Fitting a helical minibinder to a clostridial SLH domain-containing protein

A phenylalanine stood out on one strand of the target, an SLH domain-containing protein from Clostridia. The first helix of an 87-residue, three-helix minibinder lay across its ring, with acidic target side chains nearby. All structures and effects on binding described here were computed rather than measured.

Target sequence: MKKILLCIMTGLLLIGTTACSEKTTKPQPPQPQTAGALPQDMAPMTEPIDSLVRCMLEDNKAYDPTDPAFFWTGLYYFLGEYGSLNPLVTETEDGKLKVPRKVAQEYAIALFANYEDLLPLPEGLSASITYDEDLEAYLLGQGDRGLTETLLSDYEETENTYSVTAKLVSTMEDKEVLGEWVVKMQKNAFADSIEEPKYFYSITSVTPVNGMVLPPQSVSAVYNGLSDNHTVEVTLEDGTIQAFQFYDSTVSEKLHSLNEGDAFSFLYFTDDKTGALTILEVD

Starting binder: MRDLAESIFKYLIVELYRLLRKARFNRKLREEIQELLEEVIEARHRFRAHRDDDDEYNRAVLRLLLFFLRMVRKIQIAIARDNERRQ

The two are predicted to dock like this:
Amino acid sequence: MKKILLCIMTGLLLIGTTACSEKTTKPQPPQPQTAGALPQDMAPMTEPIDSLVRCMLEDNKAYDPTDPAFFWTGLYYFLGEYGSLNPLVTETEDGKLKVPRKVAQEYAIALFANYEDLLPLPEGLSASITYDEDLEAYLLGQGDRGLTETLLSDYEETENTYSVTAKLVSTMEDKEVLGEWVVKMQKNAFADSIEEPKYFYSITSVTPVNGMVLPPQSVSAVYNGLSDNHTVEVTLEDGTIQAFQFYDSTVSEKLHSLNEGDAFSFLYFTDDKTGALTILEVD
Amino acid sequence: MRDLAESIFKYLIVELYRLLRKARFNRKLREEIQELLEEVIEARHRFRAHRDDDDEYNRAVLRLLLFFLRMVRKIQIAIARDNERRQ
Repeated sequence: MKKILLCIMTGLLLIGTTACSEKTTKPQPPQPQTAGALPQDMAPMTEPIDSLVRCMLEDNKAYDPTDPAFFWTGLYYFLGEYGSLNPLVTETEDGKLKVPRKVAQEYAIALFANYEDLLPLPEGLSASITYDEDLEAYLLGQGDRGLTETLLSDYEETENTYSVTAKLVSTMEDKEVLGEWVVKMQKNAFADSIEEPKYFYSITSVTPVNGMVLPPQSVSAVYNGLSDNHTVEVTLEDGTIQAFQFYDSTVSEKLHSLNEGDAFSFLYFTDDKTGALTILEVD
Repeated sequence: MRDLAESIFKYLIVELYRLLRKARFNRKLREEIQELLEEVIEARHRFRAHRDDDDEYNRAVLRLLLFFLRMVRKIQIAIARDNERRQ
């Protein structure tokens, strides 16, 4: 009996989940595609992607469509930055955007493939966005993208999963890459029910490519002693014994003045490539 | 030391871009943030142009970076106070 050769990565185990309960498989799945040119109908997705990665960078948040605060913060960025391009969005006399509920729904669907309905506005956004029952519209200030833009690359398509890499880049001469994410999408499940849809995809995940650069941190610790001319050992408040480097002469002078068991506090920085910890300043 | 300096420059630049957005309704703060950002970017260009791994130079750069970190902290505080007034 000749073995059926259909091998499918997503069907590696057509078994355990509901998708895998049956079978193996016989129909050959759509072949994955390598990186290529962005499909023309995906180009408008630059707008929701830009808004999400900017929101995630500025608020230091992971993509979480089930959190009402993230849902509305992401949608607020998108409506504020790109809503005025929609012909159904108008301006109030005081310069706010008036965004019909139906438009807000269309934009939410592009951001969140798990969309079911618009979540209630969280209390923390009440100064930024309101809902007017008589107008059936959201009222919000116009946003701007500042001195940044989002560039898409590395398009891949696998079955019904679409992937791009998004880089948030400075528009100043330095062209600094401020962040990089992998964005996964699926076809927009509501596009056929929308008159003149703009967004034919819905985002399923946004994942950072690299770890974030941590801010300087202040801690209290117990001084254990110097390991060498540039290394001090401390005991942190959680009991962890940790080595820190130092290079500043003022820091060195302060550390040399301490005795074993002395409590002290300091500011340190974590190298984002090596994880090395360096004392910048001793209090 | 050069790897540490590169990591601090990266933090400063990313944080200053983030702070520009948080101060979008305060023109004076935005101008101060943009001025500091331009200074940090120029300092990084000069640092990268200095190819020698010289301890004395690298320590001077780290002291400059500590100064920039303190200025960023002052701006973070000013933005937090401004945001409280706008609520």

That phenylalanine, F269, met binder residues L4, S7, I8 and Y11. Each mutant was made from the best design so far, called the baseline, and compared with it.

With S7N/R70L, predicted binding deteriorated relative to the baseline. Binder S7 had hydrogen-bonded to target D271 and D272, whereas asparagine kept the bond to D271 alone. In the third helix, leucine gave up the salt bridge from R70 to target E281 and found no steady partner. Either polar loss could have been responsible, and both edits were dropped.

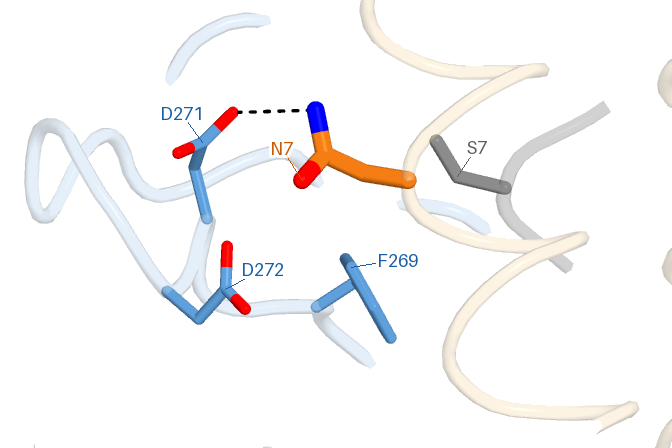
S7N beside target F269, D271 and D272, with the old side chain in gray, the new one in orange and target residues in blue. These views use one predicted model apiece and draw its polar contacts as dashes; some don't hold up in repeat predictions, and the text doesn't count them.

R21I/R24K/Q34D/E38M left the binder on par with the baseline in modelled binding. In the first helix, R21 had formed salt bridges with target E58 and E81, but also sat near the positive target R54. Isoleucine instead rested against target E58 and Y77, while K24, in the following loop, hydrogen-bonded to that tyrosine. The second-helix edits made little contact. New contacts and relief of repulsion may have offset the lost bridges. The baseline was retained.

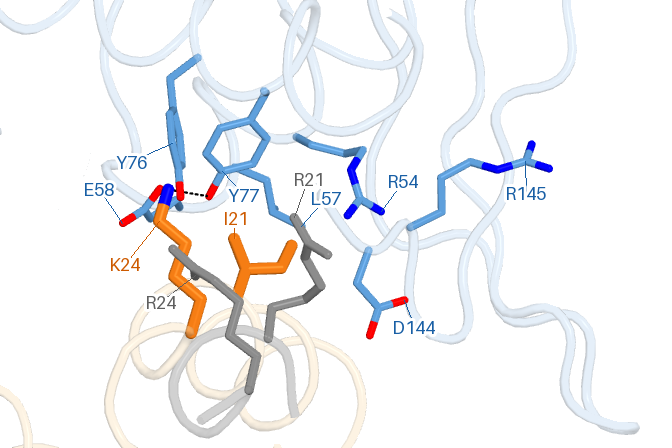
R21I/R24K among target R54, E58, Y76, Y77 and D144.

When introduced into the binder, I41L/R59M/R63K/L69K greatly impaired predicted binding. L41 added contact with target M172, M59 traded a hydrogen bond to the backbone of target Y247 for packing, and position 63 stayed peripheral. Lysine at 69 left target P216 for L267. The binder shifted, losing contacts that included the bridge from R70 to target E281. Placing a charge where leucine had met proline may have contributed, but no edit was isolated and none was kept.

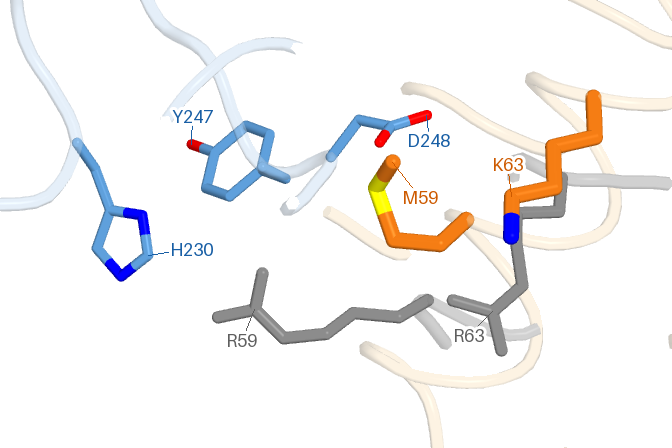
R59M/R63K near target H230, Y247 and D248.

Swapped into the baseline, S7Y/R44Y severely weakened computed binding. The mutant could not be placed reliably on the target, so its contacts were unknown. Tyrosine was plausibly too bulky for the serine's niche by target F269 and D271, and at position 44 it lacked the charge that had paired with target E176. The mutant was discarded.

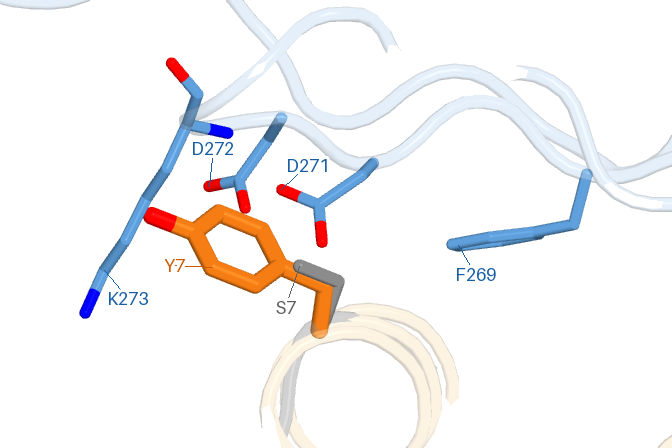
S7Y laid onto the earlier design's pose, with target F269, D271, D272 and K273.

For D3S/Y17H, predicted affinity was higher than the baseline's. Binder D3 had only grazed target D271, another acid, whereas the neutral serine hydrogen-bonded to it. Farther along the first helix, histidine preserved the tyrosine's packing and its hydrogen bond to target S170, lost the bond to target D174, and added contact with target L147. Binder L20 and L37 also settled against target L147 and M172, respectively, perhaps because the smaller ring allowed a closer fit. Either edit could have supplied the gain, and both entered the baseline.

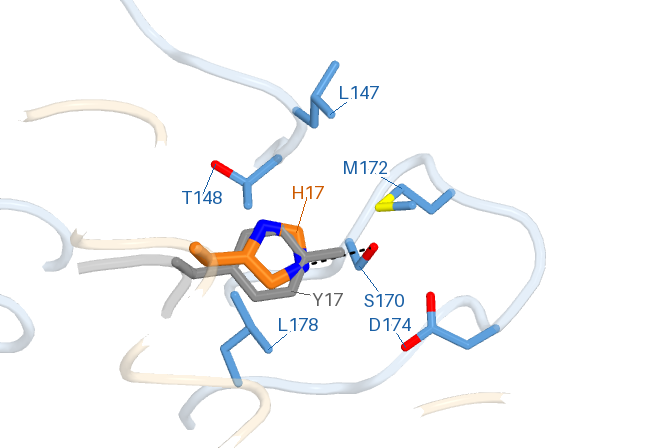
Y17H among target L147, T148, S170, M172, D174 and L178.

Once S7I/V14D/R24A/Q34V was made, the binder was expected to grip far more loosely than the baseline. Isoleucine could not reproduce the serine's hydrogen bonds to target D272. V14 had nestled against target L57 and L178, but aspartate lost that packing and brought a negative charge near target E176. A24 made a backbone hydrogen bond to target D144, and position 34 remained marginal. The pose shifted, with the edits at 7 and 14 the likeliest causes, and nothing was carried forward.

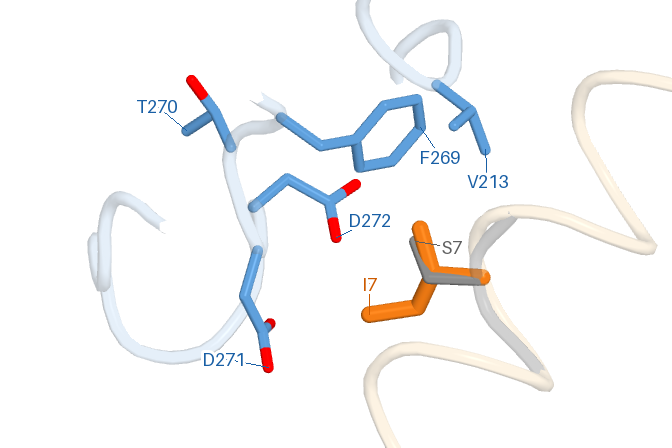
S7I near target V213, F269, D271 and D272, with the old binder laid onto the new pose.

With K10R/L66S, predicted binding persisted essentially unchanged. Arginine maintained the lysine's salt bridge to target D272 and also touched target K273, while serine surrendered the contact between L66 and target L280. Either positive residue seemed to serve at position 10, and the lost third-helix packing was apparently dispensable or compensated. The baseline stood.

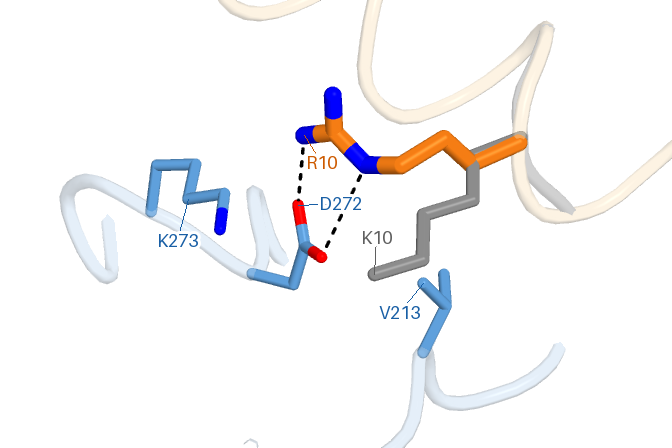
K10R with target V213, D272 and K273, the old binder superimposed on the new pose.

S7I/R48N made the binder far inferior to the baseline in modelled binding. Isoleucine again lay against target F269 and D271 without hydrogen-bonding to D272. Binder K10 also lost its bridge to that aspartate, and binder L4 came away from target Y247. Because R48 had scarcely reached target E176, replacing the serine's hydroxyl with a branched hydrocarbon was the more probable cause. Neither edit was kept.

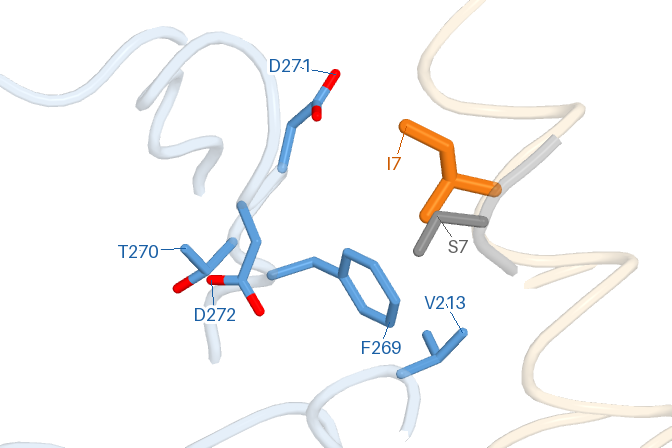
S7I beside target V213, F269, T270, D271 and D272.

Introducing H17Y/R30M/L66Q/L69M sharply reduced predicted binding. The binder adopted a different pose, in which residue 17 left the patch around target T148 for target L57, M30 met target P216, and positions 66 and 69 had no lasting contact. Tyrosine at 17 had been compatible with the original pose in the starting design, and the contacts did not reveal what drove the rearrangement. The mutant was set aside.

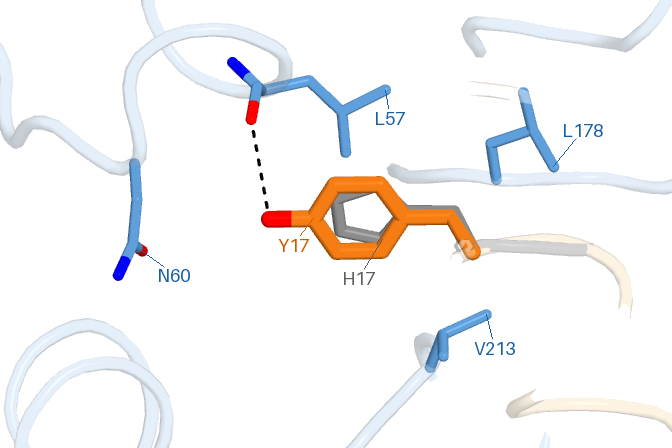
H17Y with target L57, N60, L178 and V213, the old binder laid onto the new pose.

Placed in the baseline, I8L/V14I/R44K/L62F boosted computed binding. L8 stayed on target F269, and K44 kept the salt bridge to target E176, though not the one to D174. The larger isoleucine at 14 retained target L57 and L178 and extended to V213. In the third helix, where L62 had made only glancing contact, phenylalanine pressed against target Y247, D248 and L280. Fuller nonpolar packing probably explained the gain, although the contributions could not be separated. All four edits joined the baseline.

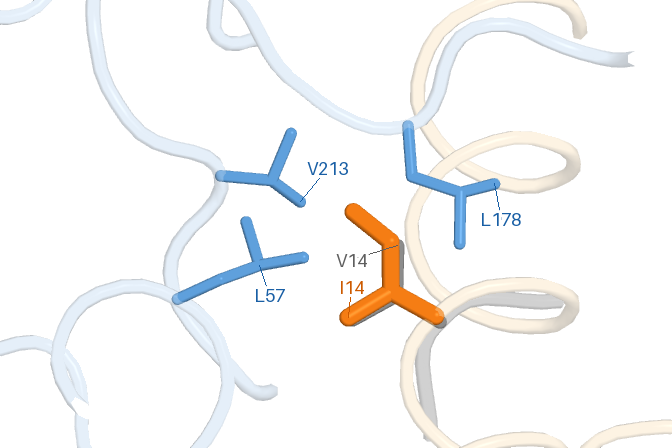
V14I among target L57, L178 and V213.

For Y11L/I13Y, predicted affinity was much lower than the baseline's. Binder Y11 had spanned target V213, P215, P216 and F269, but leucine reached only P216 and F269. The new Y13 gained packing and a hydrogen bond at target D174, while binder S3 and L4 lost their hydrogen bonds to target D271. The broad ring at 11 may have been needed to seat the helix, or the added ring at 13 may have disturbed it. Both edits were dropped.

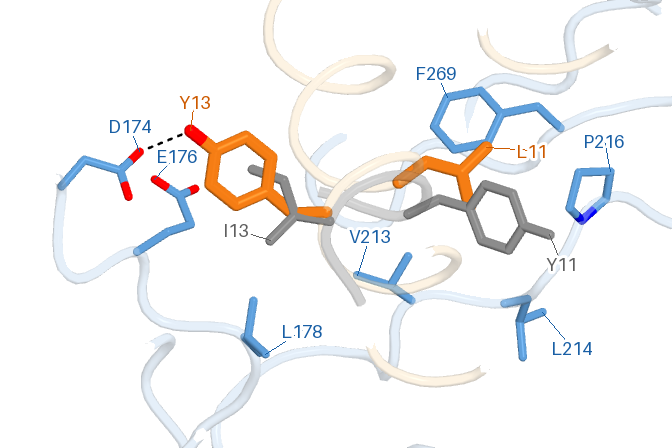
Y11L/I13Y with target D174, E176, L178, V213, P216 and F269.

After L8F/K44E, the binder was expected to hold the target more loosely than the baseline did. Phenylalanine at 8 kept target F269 and added L280. In the second helix, however, glutamate turned the salt bridge with target E176 into an encounter between like charges. That repulsion presumably outweighed any benefit of the extra packing, and the baseline was retained.

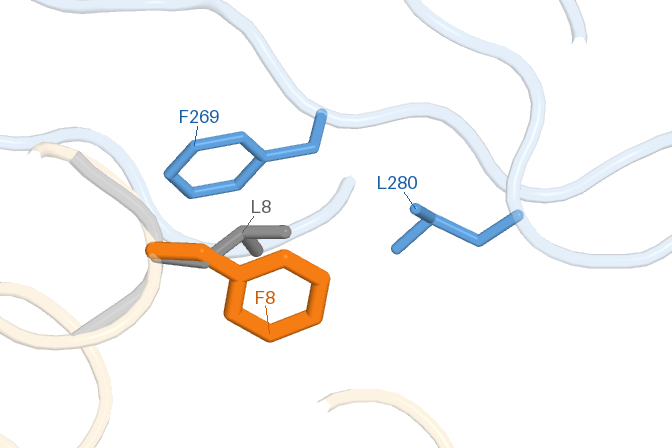
L8F beside target F269 and L280, with the old binder laid onto the new pose.

With S7H/K10L/Y11L/E38F, predicted binding deteriorated drastically. The binder lay in another orientation, with H7 at target G146 and L147, L10 near target L57, and neither L11 nor F38 steadily engaged. Removing the polar partners of target D272 together with the ring at 11 probably left too little to hold the first helix in place. None of these edits was adopted.

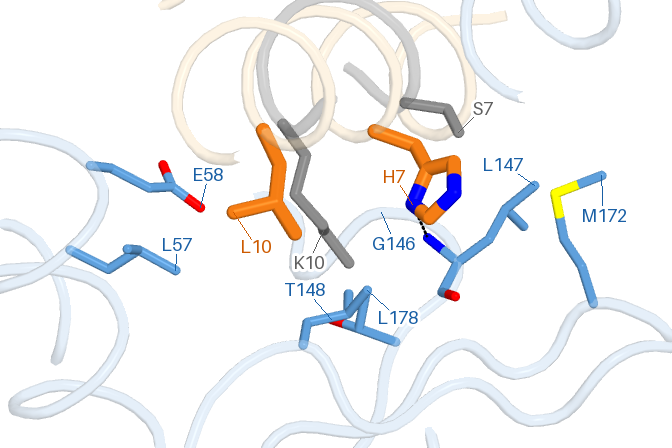
S7H/K10L near target L57, E58, G146 and L147, the old binder superimposed on the new pose.

S7M/R18N/L69M/R73K left the binder greatly inferior to the baseline in modelled binding. Methionine at 7 touched target F269 and K273, but the hydrogen bonds to target D272 disappeared, as did its bridge to binder K10. N18 still met target E58 and M69 reached target P216, while K73 lost the arginine's salt bridge to target E281. The polar losses were the likely cause, and the mutant was discarded.

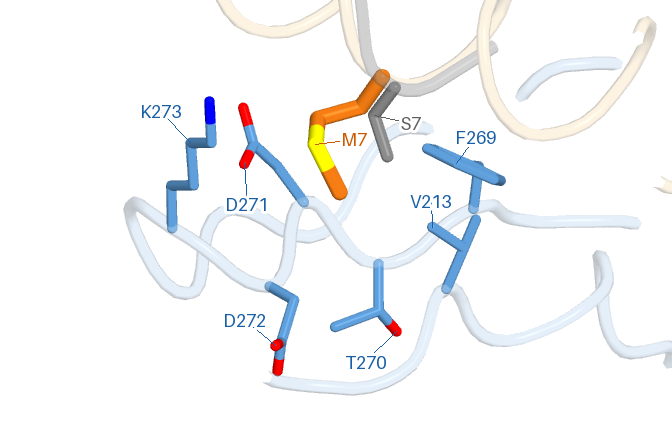
S7M among target V213, F269, D271, D272 and K273.

The best design therefore carried D3S/I8L/V14I/Y17H/R44K/L62F. It was predicted to bind far better than the starting binder, through a confidently modelled interface.

Final binder: MRSLAESLFKYLIIELHRLLRKARFNRKLREEIQELLEEVIEAKHRFRAHRDDDDEYNRAVFRLLLFFLRMVRKIQIAIARDNERRQ

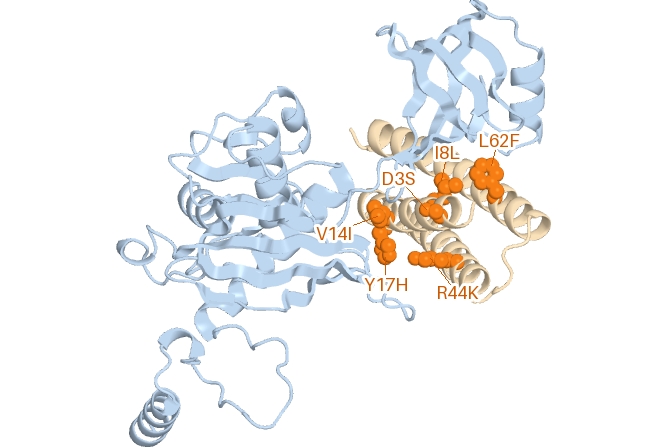
The whole final complex, with the target in pale blue, the binder in pale orange and side chains that differ from the start as orange spheres.

Against this target, the predictions favored an interface carried by the binder's first helix. Target D271 and D272 were best met by small hydrogen-bonding side chains at binder positions 3 and 7, with lysine or arginine at 10. Every mutant that replaced S7 fared worse, although each also carried other edits. The target's nonpolar surface suited leucines at binder positions 4 and 8, tyrosine at 11 and isoleucine at 14, followed by histidine at 17 against target L147 and L178. Support from the other helices came from a positive residue at 44 facing target E176 and an aromatic ring at 62 beside target Y247. The predictions argued against larger side chains at 7, leucine in place of the ring at 11, and acids at 14 or 44, where they approached the target's own negative charge.